Scientist: The target is an HPr-rel-A system PqqD family protein from Burkholderiales, possibly a single domain of it: MAHWQLNELAVLHWRQWQDEWVIFDESSGQTLVADALMAASLMALEEGALSLTELEAQVRDDLQWPASEMLAPRIVTGLEFLSGLGLVRAENP

The starting minibinder is: SRYERRRREAAAPGADEPMTPEEREIFLAAVRELSSDPGAFERLADSVRAFPPNIKSPEELFDKLDEVYRRLKAASEAARR

Predicted structure:
Amino acid sequence: MAHWQLNELAVLHWRQWQDEWVIFDESSGQTLVADALMAASLMALEEGALSLTELEAQVRDDLQWPASEMLAPRIVTGLEFLSGLGLVRAENP
Amino acid sequence: SRYERRRREAAAPGADEPMTPEEREIFLAAVRELSSDPGAFERLADSVRAFPPNIKSPEELFDKLDEVYRRLKAASEAARR
């Protein structure tokens, strides 16, 4: 039931070199290096809070990720890491 | 898709080839140097790596990383000659 969201103060800047992403957050001054999976996850969250189920579905569609491959555990591992840094948080609606 | 749109908009100029594992390690060292205090410890997970805050401008960071990428590719080409 929890929904994930970006920190409301986050302002993200993006550059990529063949799906190697460097993302800079103005609000914290943090720099991230991310793969396509985490970059797509953050892009989906820029549009609003999403449950893990909704986020996985959107990322799978955006990346054309094979239906046979698990995504959710990788997404949540990355989101929990970013939550420890204050960039995202999980909230109950 | 929103990913493909952002991918096009955020493409580094002239970044036509993936980085090799060796080039990637040098590139990551550059990210660390540009975005962290000396000796600062980065944190990482499987899909994302975060560097402690040091840099104040995404434009300065990205421009310098574009140059690092171009230099890495030029060095790789020279080594093949």
């Amino acid at each position: 039931m929890a929904h994930w969201q970006l920190n409301e103060l986050a302002v993200l800047h993006w550059r990529q070199w063949q799906d190697e992403w460097v993302i800079f957050d103005e609000s914290s001054g943090q720099t991230l290096v991310a793969d396509a999976l985490m970059a797509a996850s953050l892009m989906a969250l820029e549009e609003g809070a999403l449950s893990l189920t909704e986020l996985e579905a959107q990322v799978r569609d955006d990346l054309q990720w094979p239906a046979s491959e698990m995504l959710a555990p990788r997404i949540v591992t990355g989101l929990e890491f970013l939550s420890g840094l204050g960039l995202v948080r999980a909230e109950n609606p | 898709s929103r990913y493909e749109r952002r991918r096009r908009e955020a493409a580094a100029p002239g970044a036509d080839e993936p980085m090799t594992p060796e080039e990637r390690e040098i590139f990551l060292a550059a990210v660390r140097e540009l975005s962290s205090d000396p000796g600062a410890f980065e944190r990482l997970a499987d899909s994302v790596r975060a560097f402690p805050p040091n840099i104040k401008s995404p434009e300065e960071l990205f421009d310098k990383l574009d140059e690092v990428y171009r230099r890495l590719k030029a060095a790789s080409e020279a080594a093949r000659r």

Colleague: All structures and binding effects here, however plausible, are computed rather than measured.

Scientist: What do L61I and D66V do? In the binder's third helix, Leu61 touches target Phe24 and Thr31, while Asp66 forms a salt bridge with target Arg15 and hydrogen-bonds to Trp17.

Colleague: Predicted affinity decreases sharply, and no reliable pose emerges. Valine cannot replace Asp66's polar bonds, and both β-branched replacements may strain the helix. The starting design remains the template, our best so far.

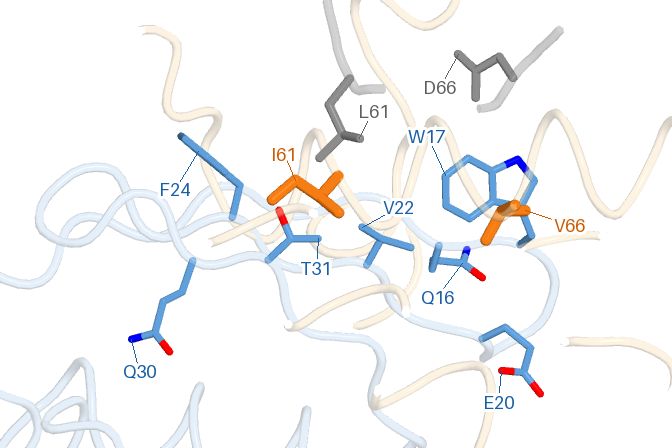
L61I and D66V overlaid on the earlier pose near target Trp17 and Phe24, with old side chains gray, new ones orange and target residues blue. Here and below, any dashes link polar atoms that lie close in one sampled model; the text counts only contacts that most of the models share.

Scientist: And R2K, Y3V and P58Y? First-helix Arg2 pairs with target Glu47 and Asp62, Tyr3 nestles among target Trp21, Met43 and Leu63, and Pro58 meets target His13 and Phe24.

Colleague: They are predicted to diminish binding. Tyr58 adds a hydrogen bond to target His13, but Lys2 and Val3 only graze the target. The lost salt bridges and aromatic packing probably outweigh that gain.

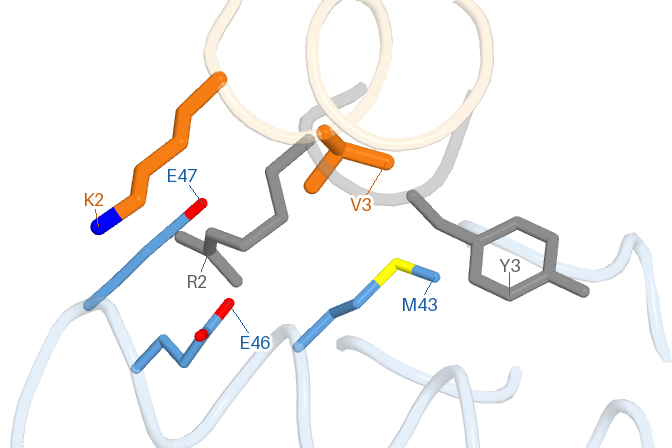
Y3V and R2K near target Met43, Glu46 and Glu47, with the old binder overlaid on the new pose.

Scientist: What about L28F, V48L and L61F? Leu28 touches target Val33, strand residue Val48 sits against target Leu32, Met38, Phe81 and Leu82, and Leu61 meets target Phe24 and Thr31.

Colleague: Predicted affinity decreases greatly. Both phenylalanines extend their contacts, but Leu48 loses its hold, suggesting that valine better fits that hydrophobic patch.

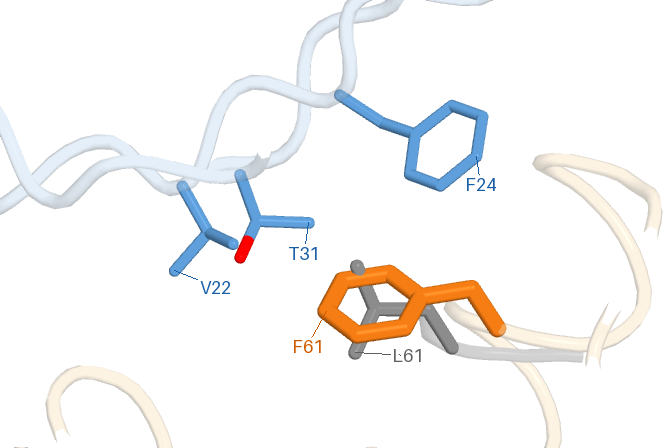
L61F beside target Val22, Phe24 and Thr31.

Scientist: Take R2M, A11Q and F62V. Arg2 makes those salt bridges, loop residue Ala11 skims target Arg15 and Gln16, and Phe62 covers target His13, Trp14, Arg15 and Val22.

Colleague: This variant is predicted to diminish binding severely. Its placement is uncertain, though removing both a charged anchor and a broad aromatic contact could explain the loss.

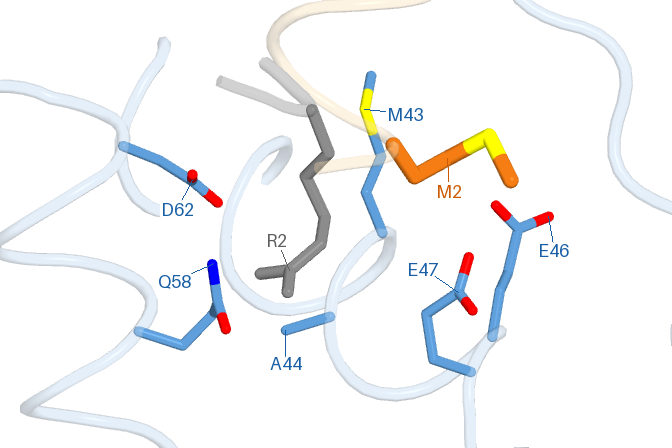
R2M near target Met43, Glu47 and Asp62.

Scientist: How do A11G, V48A and F51W fare? Ala11 is peripheral, Val48 occupies the hydrophobic patch, and strand residue Phe51 touches target Thr31 and Val33, pairing backbones with Thr31.

Colleague: Predicted affinity decreases. Neither Ala48 nor Trp51 keeps stable contact. Alanine may be too small and tryptophan too bulky to seat the strand.

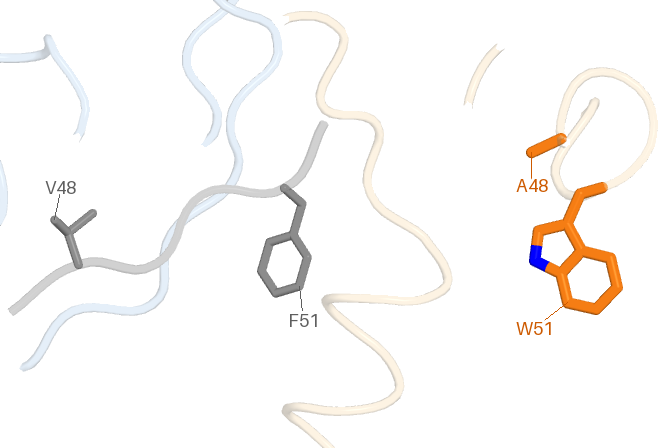
V48A and F51W, with the old binder overlaid on the new pose and no target residue close enough to draw.

Scientist: And A12N with Y69M? Loop residue Ala12 touches target Arg15 and Trp17 and pairs backbones with Gln16. Third-helix Tyr69 also leans on that tryptophan.

Colleague: The pair is predicted to diminish binding. Asn12 adds a hydrogen bond to target Gln16 but leaves Arg15. Met69 still reaches target Trp17, perhaps less snugly than a ring does.

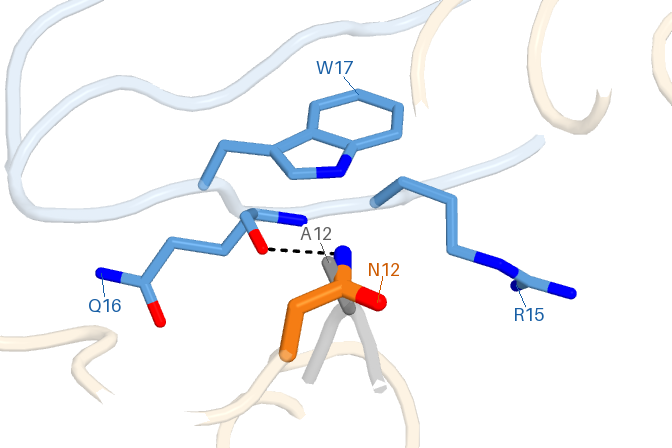
A12N beside target Arg15, Gln16 and Trp17.

Scientist: What of L28S, R49Q and Y69H? Leu28 rests on target Val33, Arg49 pairs backbones with that valine, and Tyr69 meets target Trp17.

Colleague: There is a large decrease in predicted affinity. His69 keeps its partner, but Ser28 and Gln49 disengage. Losing leucine's hydrophobic cover may loosen the strand pairing.

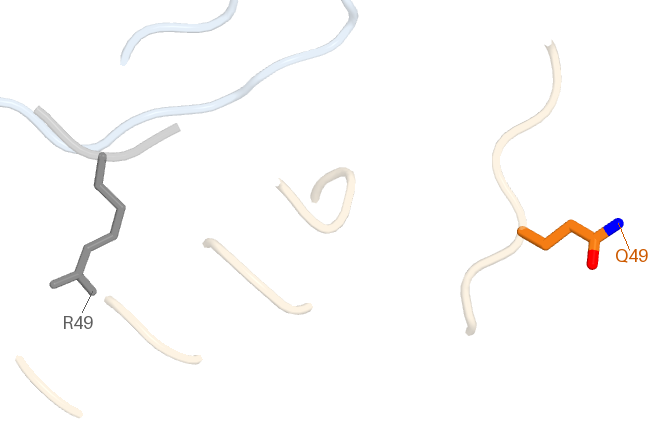
R49Q, with the old binder overlaid on the new pose and no target residue within drawing range.

Scientist: Consider the loop mutations A11Y and E17T. Ala11 brushes target Arg15 and Gln16, and Glu17 brushes target Gln18.

Colleague: They are predicted to diminish binding substantially. Tyr11 lies against target Gln16 and hydrogen-bonds to Gln18, while Thr17 stays peripheral. These contacts leave the loss unexplained.

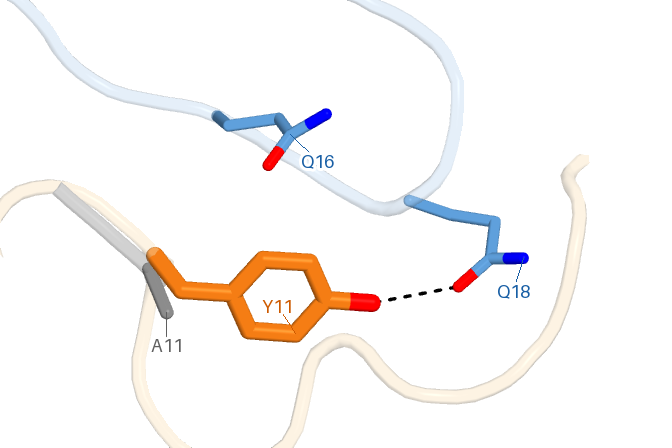
A11Y beside target Gln16 and Gln18.

Scientist: What happens with A12Q, S57W and Y69L? Ala12 and Tyr69 both contact target Trp17, while loop residue Ser57 grazes target Phe24.

Colleague: Predicted affinity decreases steeply, with no dependable model of the complex. Added bulk in either loop or the missing tyrosine ring could be responsible.

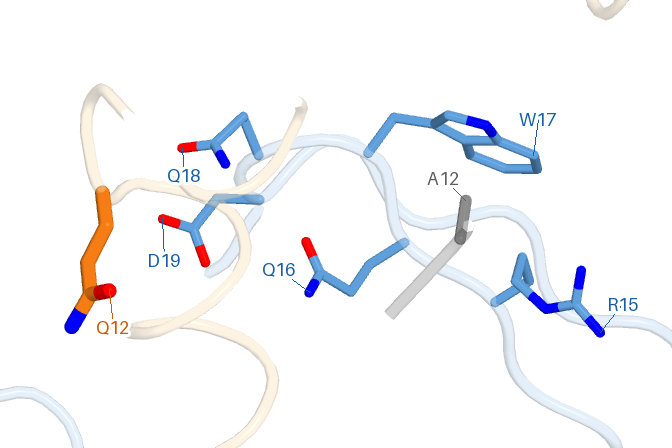
A12Q overlaid on the earlier pose near target Arg15, Gln16 and Trp17.

Scientist: And S47G with N54I, in the loops flanking the binder's second strand? Ser47 touches target Met38 and bonds to Asp35 through both backbone and side chain. Asn54 skims target Gly29.

Colleague: These are predicted to boost binding, so this variant becomes the template. Gly47 keeps the backbone bond, Ile54 lightly touches target Phe24 and Gly29, and binder Ala50 gains target Leu85. Glycine's flexibility might help the strand settle, but neither mutation is tested alone.

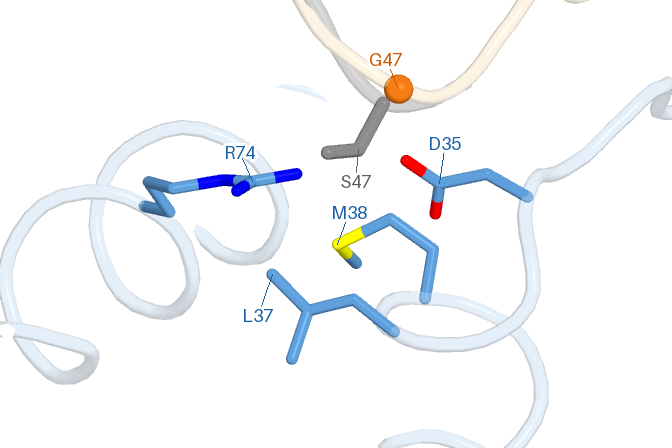
S47G near target Asp35 and Met38.

Scientist: How about R6K, A12G and D16G? First-helix Arg6 lies on target Trp14, Trp21 and Met43 and pairs with Glu46. Ala12 bonds to target Gln16, and Asp16 grazes target Gln18.

Colleague: Predicted affinity decreases markedly. Lys6 preserves arginine's contacts, but Gly12 loses the backbone bond and Gly16 has no lasting contact. The glycines may leave this loop too mobile.

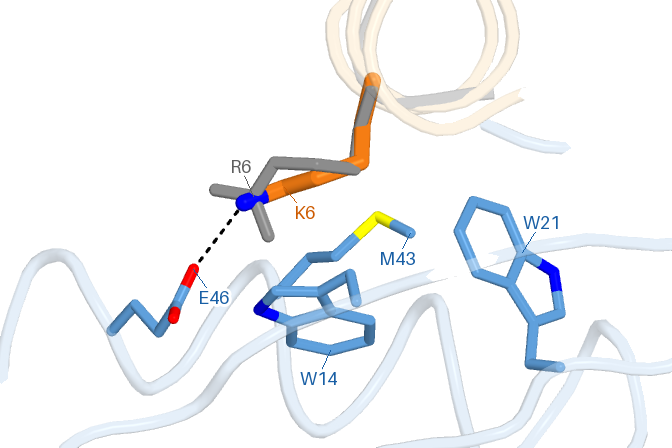
R6K among target Trp14, Trp21, Met43 and Glu46.

Scientist: What about R6K with S36G and R49T? Arg6 has those same partners, loop residue Ser36 has no regular contact, and Arg49 pairs backbones with target Val33.

Colleague: Predicted affinity increases, making this the template. Lys6 and Thr49 keep the existing contacts, and Gly36 stays off the interface. Binder Phe51 gains a backbone hydrogen bond to target Gln30, and Ile54 reaches target Thr31. Threonine's preference for strands may help, though the credit cannot be separated. Lysine seems tolerated, which points to the glycines in the previous variant.

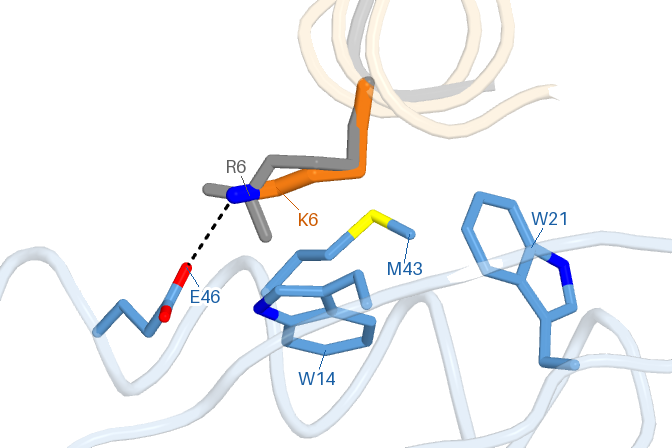
R6K beside target Glu46, Trp14, Trp21 and Met43.

Scientist: And R7I, T49E and F51R? First-helix Arg7 now touches target Gln16 and Trp21, while Thr49 and Phe51 pair with the target strand at Val33 and Thr31.

Colleague: The combination is predicted to diminish binding. Ile7 retains its partners, but Glu49 and Arg51 lose theirs. Long, charged side chains probably support this strand less well than threonine and phenylalanine do.

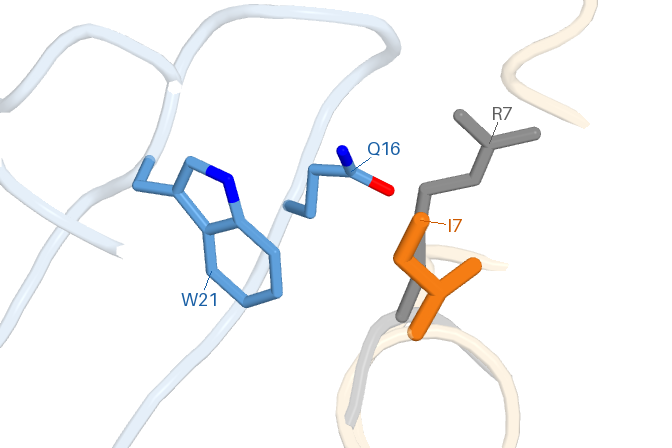
R7I beside target Gln16 and Trp21.

Scientist: Then E17D, L44A and A50T? Glu17 skims target Gln18. On the binder's strands, Leu44 grazes target Phe81, and Ala50 sits against that ring and Leu85.

Colleague: Predicted affinity decreases considerably. None of the replacements holds a contact. Thr50 may be too large or polar for its site, and trimming Leu44 may undermine the hairpin.

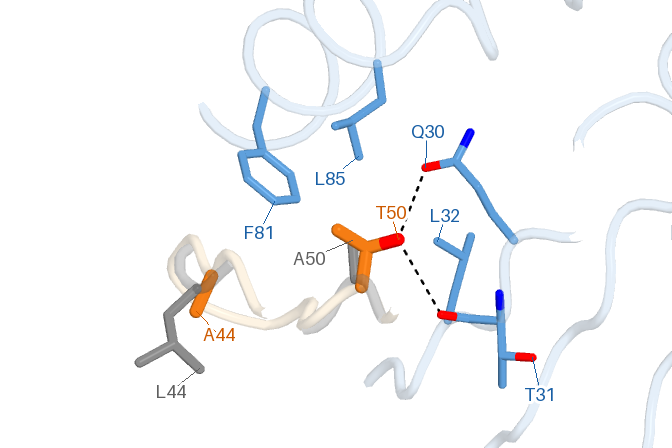
A50T and L44A near target Leu32, Phe81 and Leu85.

Scientist: What about F51R with Y69M? Phe51 covers target Thr31 and Val33, and Tyr69 meets target Trp17.

Colleague: Together they are predicted to diminish binding strongly. Met69 stays on the tryptophan, while Arg51 again detaches, backbone bonds included. The phenyl ring likely helps hold the strands together.

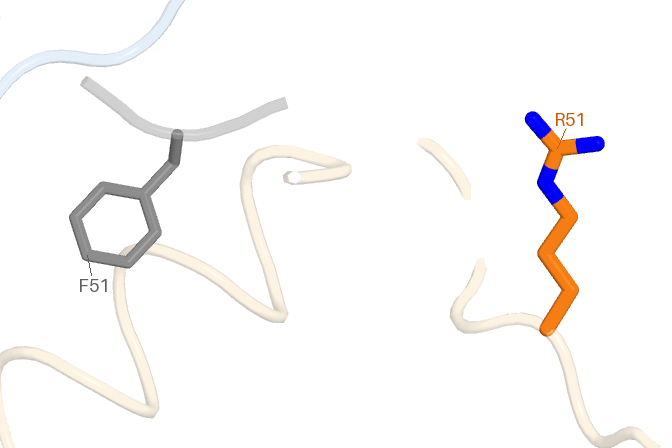
F51R, with the old binder overlaid on the new pose and no target residue near enough to show.

Scientist: And R7M with L61F? Arg7 contacts target Gln16 and Trp21, and Leu61 now touches only target Phe24.

Colleague: Predicted affinity decreases sharply. Met7 keeps only the tryptophan. Phe61 adds target Val22 and Thr31, but binder Ile54 loses its backbone bond to target Gly29. Both variants carrying L61F fare poorly, possibly through crowding, although it is never isolated.

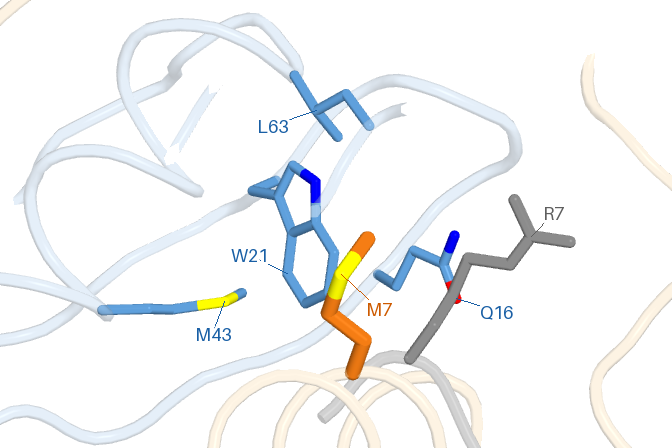
R7M near target Gln16 and Trp21.

Scientist: Which design comes out best overall?

Colleague: The template carrying R6K, S36G, S47G, R49T and N54I. It has a confidently modelled interface and much higher predicted affinity than the start: SRYERKRREAAAPGADEPMTPEEREIFLAAVRELSGDPGAFERLADGVTAFPPIIKSPEELFDKLDEVYRRLKAASEAARR

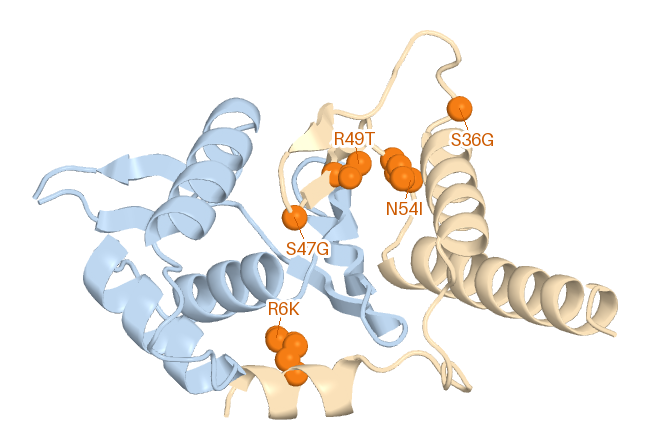
The final complex, with the target pale blue, the binder pale orange and side chains differing from the start as orange spheres.

Scientist: So what does this target want from a binder?

Colleague: The predictions favor a binder strand paired with target Thr31 and Val33, carrying compact hydrophobic Val48 and Ala50 against target Phe81, strand-friendly Thr49 and aromatic Phe51. Gly47 and Ile54 suit its ends.

On the first helix, they favor Arg2 facing target Glu47 and Asp62, aromatic Tyr3 against target Trp21, and a long positive side chain at position 6 for target Glu46. Around target Arg15 and Trp17, they favor small Ala12, aromatic Phe62 and Tyr69, and acidic Asp66, with Leu61 against target Phe24.

Because mutations come in groups, individual preferences remain inferences. The predictions argue against resizing Val48, Ala50 or Phe51, putting a charge at 51, adding glycines or bulk to the loop after the first helix, and enlarging side chains merely to gain contacts.